Designing a minibinder against FMP52

The target is the mitochondrial protein FMP52 from Phaffomycetaceae yeasts, or possibly one domain of it. Its site spans helices and loops, combining aromatic and aliphatic side chains with lysines and exposed backbone.

Target sequence: MTAFIVGSSGLVGNYILKHAPEYYSNVVSLSRSKPDNSENDQITTILEKNSDEWTKQIDNFQLKEDNTAFFSGLGTTKAAAGGIENQRLIDYDLNLNLAKAAKAKGFKKYILISSYGASKDSKFPYLKMKGELEDAVKDLGFESTIILQPGVLLGDRKISKGFGNNLMVSLTSWSTGTPFSKYLFNPIHGEDVAKAALKLAQKETSEKVVVVGGSELYDIARS

Starting binder: DEMSLDDAKRVFDWFDDRADSLKEGNGNGNFKEEADRKMYEGLRKAVSISRKEVERLAKKAAQ

The binder is a 63-residue minibinder that contacts the target through two helices and its N-terminal loop. All structures and binding outcomes here are computed, not measured. Each design makes substitutions in the incumbent, the best binder so far, which is initially the starting sequence.

Problem. Binder D7, in helix 1, lies against target L154 and G155 and hydrogen-bonds to the backbone of G155 and D156. Binder V11 touches target F163. Is D7E with V11A expected to increase affinity?

Solution. No; a large decrease is expected. No reliable complex emerges. The longer acid may misplace the hydrogen bonds, or alanine may leave a gap, but the effects cannot be separated.

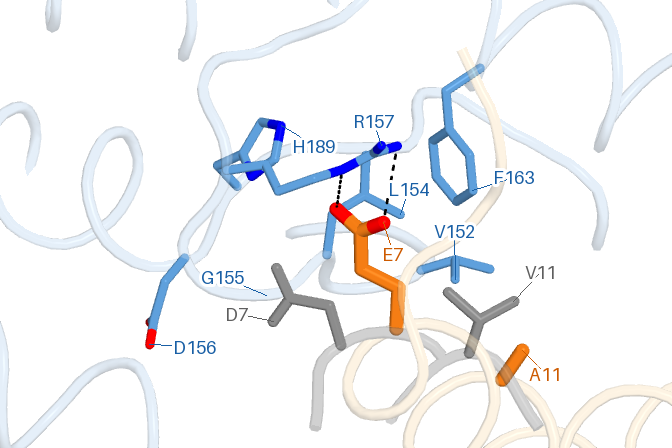
D7E and V11A near target L154, G155, D156 and F163, with old side chains gray, new ones orange and target residues blue. Here and below, any dashes link polar atoms that lie close in one sampled model; the text goes by what most predictions agree on, which may be fewer bonds.

Problem. Binder D7 sits near the like charge of target D156, while L22, in helix 1, touches target F124. Does the D7N, L22F variant show enhanced predicted affinity?

Solution. Yes, enhanced, and it becomes the incumbent. The binder shifts, N7 keeps the backbone hydrogen bonds, and F22 contacts target K123 as well as F124. Relief of charge repulsion and a broader aromatic surface could both contribute.

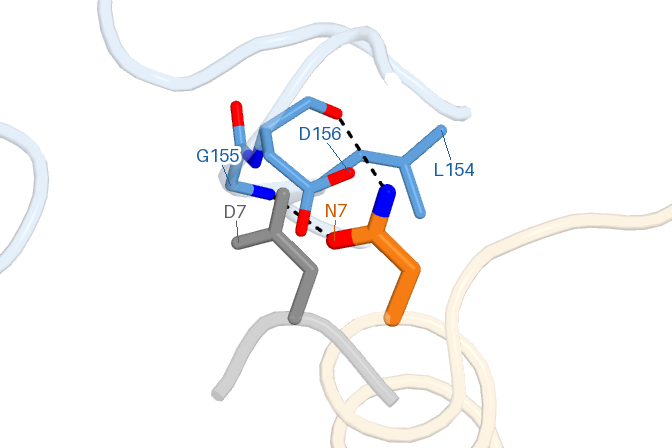
D7N beside target L154, G155 and D156.

Problem. Binder G25, in helix 1, only grazes target P125. Can G25M be regarded as beneficial in the model?

Solution. No, it is predicted to be detrimental. M25 rests against P125, but binder S21 loses its hydrogen bond to the backbone of target Y126. The added bulk may disturb that neighboring contact.

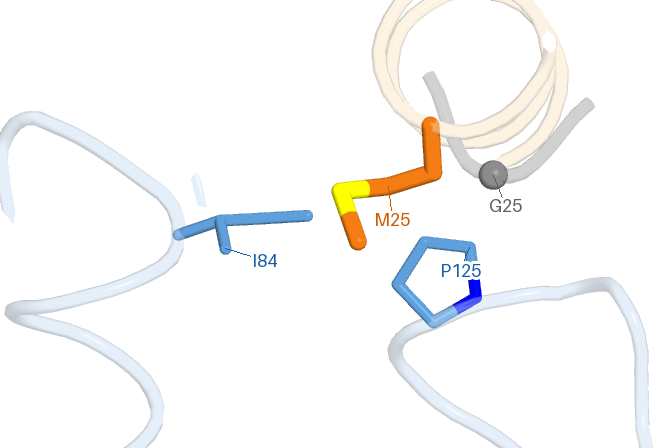
G25M near target I84 and P125.

Problem. Binder R18, in helix 1, hydrogen-bonds to target S115 and lies against F124 and L127. Binder A46, in helix 2, touches target W174. Should R18F with A46Y bind worse than the incumbent?

Solution. Yes, it is predicted to bind far worse. The complex cannot be modelled with confidence. Either new ring might crowd the interface.

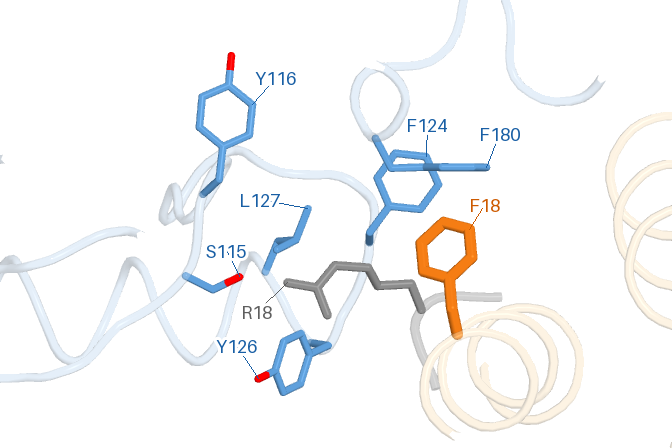
R18F among target S115, F124 and L127.

Problem. Binder R18 reaches target S115, F124 and L127, and S21, also in helix 1, hydrogen-bonds to the backbone of target Y126. Assess whether R18H with S21D damages predicted binding.

Solution. It does; predicted binding suffers greatly. With no dependable structure, the cause is uncertain, though a short, rigid histidine may be a poor stand-in for flexible arginine.

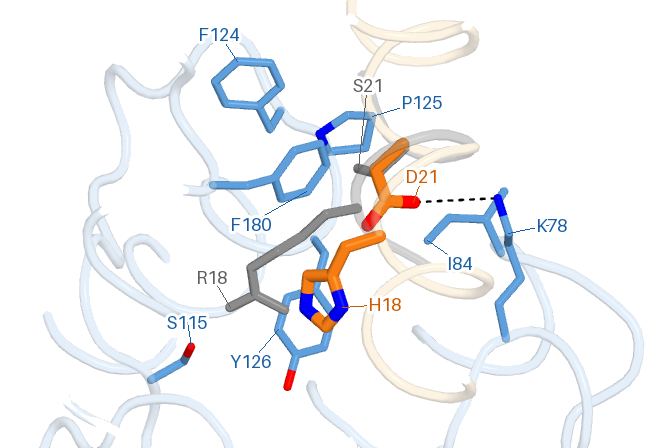
R18H and S21D near target S115, F124, P125 and Y126.

Problem. Binder R18 shares target F124 with M39 of helix 2, which also touches target F180. Is R18T with M39I expected to increase affinity?

Solution. No; a decrease is expected. T18 keeps F124 but loses S115 and L127, while I39 trades F180 for target T178. Binder S21 also loses its hydrogen bond. These shorter, branched side chains probably lack the necessary reach.

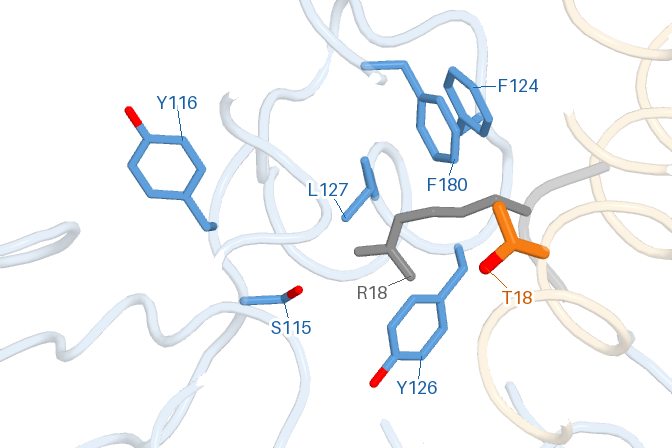
R18T among target S115, F124 and L127.

Problem. Binder M3, in the N-terminal loop, lies against target L167 and M168, while R56, in helix 2, brushes target F163. Does the M3Q, R56I variant show enhanced predicted affinity?

Solution. No, diminished. Q3 merely skims target D156, I56 finds no lasting partner, and binder E2 and S4 lose hydrogen bonds. Replacing a hydrophobic anchor with an amide may loosen the loop, although R56I could contribute.

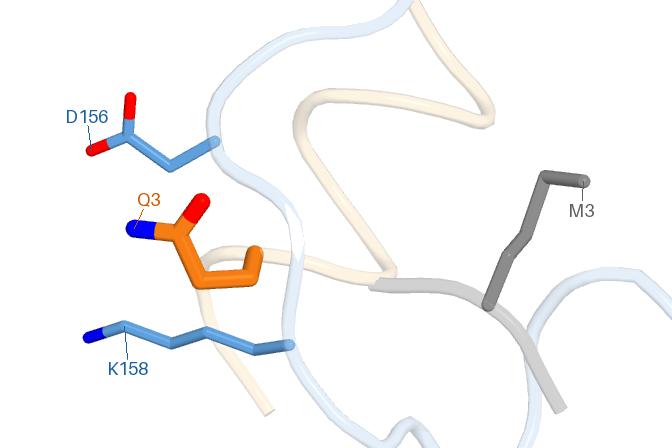
M3Q near target D156 and K158, with the old binder laid onto the new pose.

Problem. Binder N7 hydrogen-bonds to the backbone of target G155 and D156, and D36, in helix 2, forms a salt bridge with target K123. Can N7D with D36T be regarded as beneficial in the model?

Solution. No, it is predicted to be highly detrimental. The binder shifts, D7 bonds to the backbone of target G155 and R157, and T36 hardly reaches K123. The lost salt bridge is a likely cost, perhaps compounded by restoring an acid near target D156.

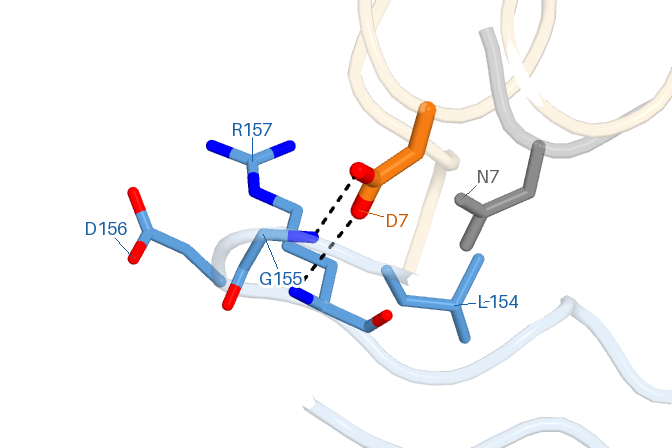
N7D beside target L154, G155, D156 and R157.

Problem. Binder F15, in helix 1, contacts target L171 and L184, while S50, in helix 2, grazes target L167. Should F15M with S50L bind worse than the incumbent?

Solution. Yes, it is predicted to bind worse. M15 touches target F180 and L184, and L50 meets F163 and L171, but binder M3 and V11 both lose target L167. The substitutions seem to rearrange hydrophobic packing at the expense of existing contacts.

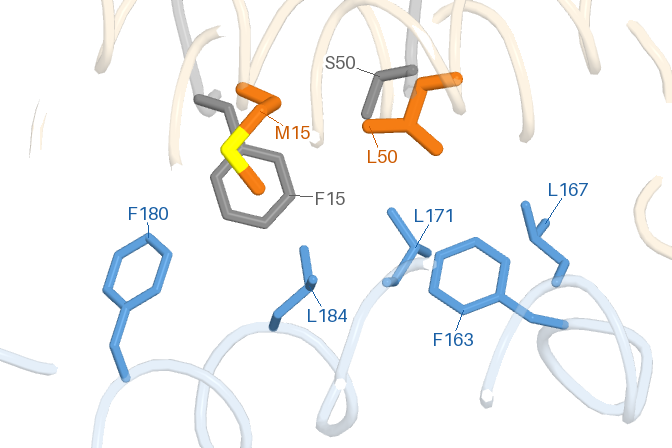
F15M and S50L among target F163, L167, L171, F180 and L184.

Problem. Binder D17, in helix 1, makes only slight contact with target T77 and K78. Assess whether D17M damages predicted binding.

Solution. It doesn't; predicted binding improves, and this design becomes the incumbent. M17 settles against target Y126, and binder D1 gains a backbone hydrogen bond to target N166. A flexible, nonpolar side chain probably suits the tyrosine ring better than a short acid with little to do.

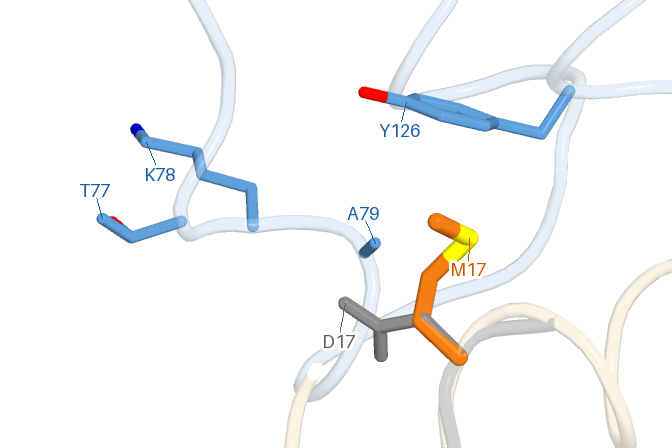
D17M near target T77, K78 and Y126.

Problem. Binder D36 pairs with the positive charge of target K123. Is D36Y expected to increase affinity?

Solution. No; a large decrease is expected. Y36 scarcely contacts the lysine, and the binder's N-terminal contacts rearrange. Both tyrosine here and threonine earlier remove the salt bridge, suggesting that the charge matters.

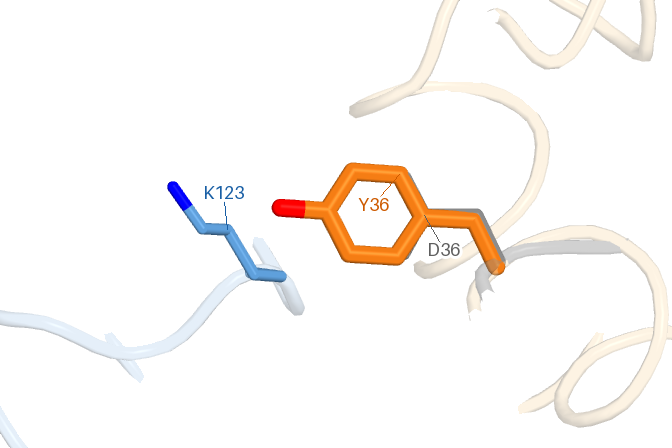
D36Y beside target K123, with the old binder laid onto the new pose.

Problem. Binder E2, in the N-terminal loop, touches target G162 and shares a backbone hydrogen bond with target S160. Binder E24, in helix 1, brushes target I84. Does the E2D, E24K variant show enhanced predicted affinity?

Solution. No, greatly diminished. No trustworthy complex is obtained, and the old contacts do not explain so large an effect.

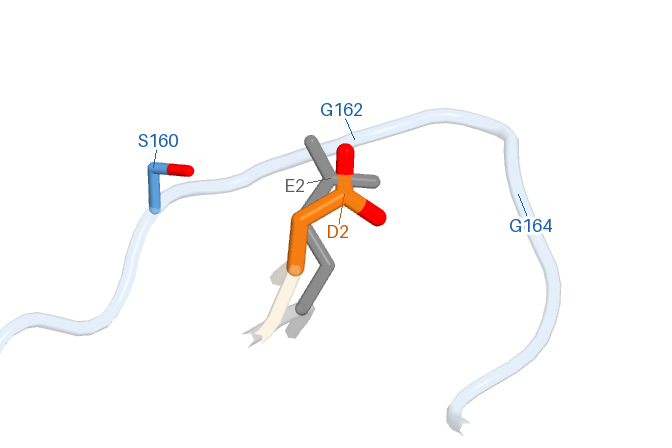
E2D near target S160, G162 and G164, with the variant laid onto the earlier design's pose.

Problem. Binder S21 hydrogen-bonds to the backbone of target Y126, while G42, in helix 2, lightly touches target W174 and F180. Can S21D with G42A be regarded as beneficial in the model?

Solution. No, it is predicted to be highly detrimental. D21 contacts target F124, P125 and Y126 and bonds to the backbone of Y126 and L127, and A42 meets W174. However, the binder shifts and its N-terminal contacts change. Local gains may not compensate for a disturbed overall fit.

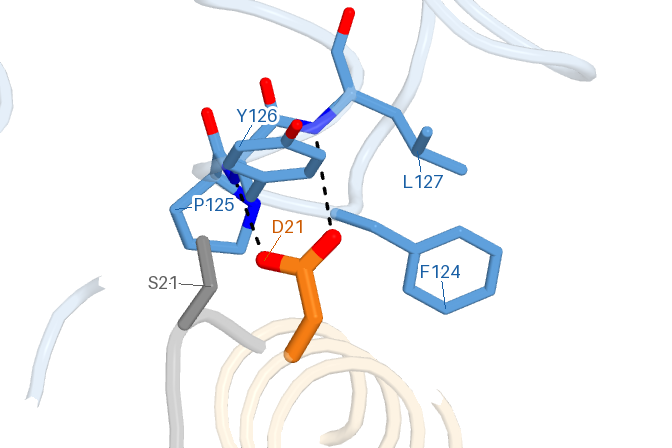
S21D beside target F124, P125, Y126 and L127.

Problem. Binder F22 lies against target K123 and F124, and G42 sits at the edge of target W174 and F180. Should F22Y with G42A bind worse than the incumbent?

Solution. Yes, it is predicted to bind worse. Y22 keeps the same partners, its hydroxyl adding no hydrogen bond, and A42 again meets W174. Both designs containing G42A fall behind, hinting at limited room there, though it is never tested alone.

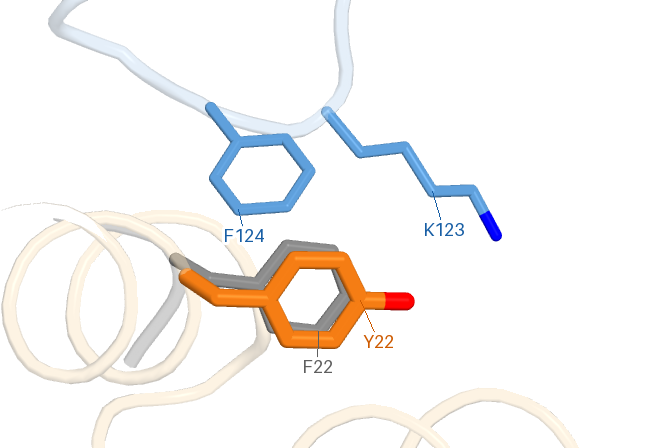
F22Y beside target K123 and F124.

Problem. Binder R18 touches target F124 and hydrogen-bonds to S115 and the backbone of Y116, while S21 bonds to the backbone of target Y126. Assess whether R18M with S21D damages predicted binding.

Solution. It doesn't; predicted binding improves, making this the incumbent. M18 gives up the hydrogen bonds but lies against target F124 and L127. D21 retains the Y126 bond and rests on P125 and Y126. Methionine plausibly supplies the flexible reach that phenylalanine, histidine and threonine lack, without arginine's charge. S21D appears earlier in two much poorer designs, so its value may depend on its partners, and neither substitution earns sole credit.

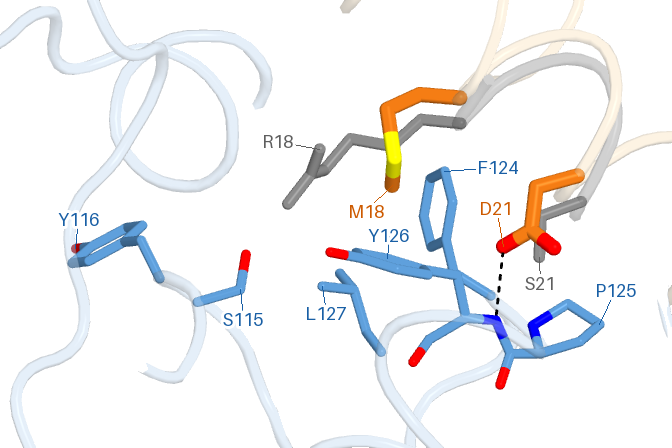
R18M and S21D among target S115, F124, P125, Y126 and L127.

Problem. Binder D21 touches target P125 and bonds to the backbone of Y126, while F22 covers target K123 and F124. Is D21N with F22I expected to increase affinity?

Solution. No; a large decrease is expected. Both residues keep their partners, but the binder shifts and its M3 leaves target L167 and M168. Losing the charge or the ring might alter how helix 1 sits; the local contacts do not settle it.

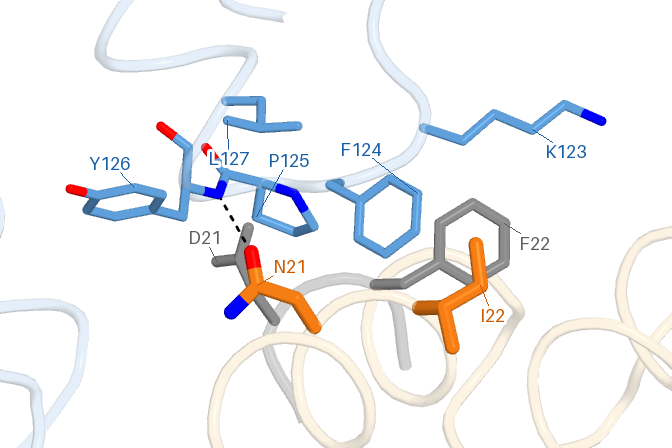
D21N and F22I beside target K123, F124, P125 and Y126.

Problem. Binder D21 hydrogen-bonds to the backbone of target Y126, and R56 just reaches target N166. Does the D21M, R56H variant show enhanced predicted affinity?

Solution. No, greatly diminished. M21 contacts target I84, P125 and Y126 without the hydrogen bond, and H56 has no steady partner. The binder shifts, again taking M3 off target L167 and M168. The lost bond may contribute, although the preceding design keeps it and also fares badly.

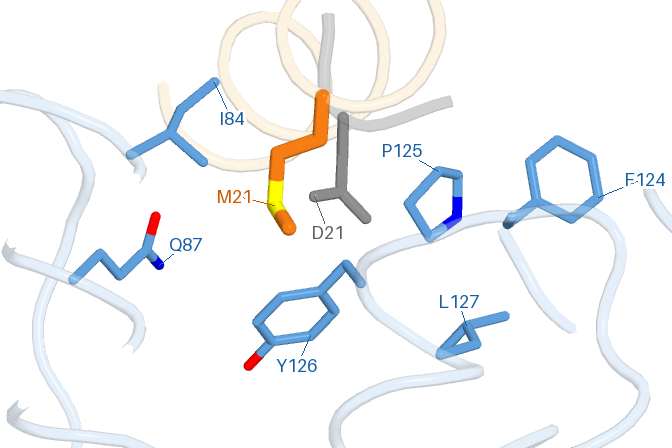
D21M near target I84, P125 and Y126.

The best design overall carries D7N, D17M, R18M, S21D and L22F. It is predicted to bind far better than the starting binder, with a confidently modelled interface.

Final binder: DEMSLDNAKRVFDWFDMMADDFKEGNGNGNFKEEADRKMYEGLRKAVSISRKEVERLAKKAAQ

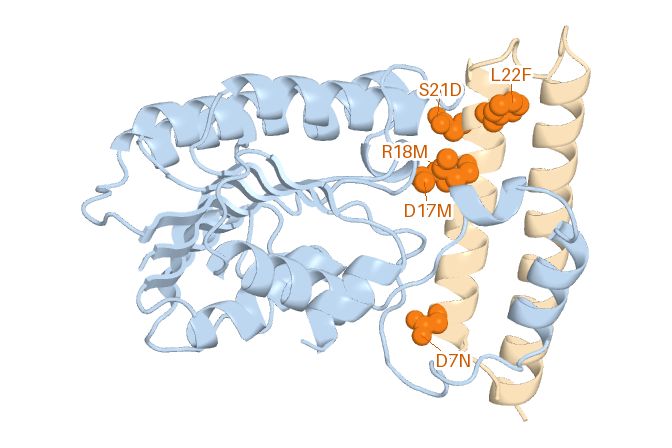
The final complex, with the target pale blue, the binder pale orange and side chains that differ from the start as orange spheres.

Around target F124, Y126 and L127, the predictions favor flexible nonpolar side chains at binder positions 17 and 18, with phenylalanine at 22. They favor a small hydrogen-bond acceptor at 21, specifically aspartate when accompanied by M18, and an acid at 36 to pair with target K123. Beside target G155 and D156, they favor a neutral amide at binder position 7. Of these, only positions 17 and 36 are tested singly.

The rest of the modelled interface is largely hydrophobic. Binder M3 and V11 meet target L167, W14 meets V152, F15 meets L171, M39 and L43 meet F124 and F180, and A46 and I49 meet W174. The predictions favor preserving this arrangement and argue against removing the salt bridge or adding bulk at binder position 25. More tentatively, they disfavor rings or short branched side chains at 18, a polar residue at 3, and larger residues at 42, 46 and 50. A new contact appears worthwhile only when the rest of the binder stays well seated.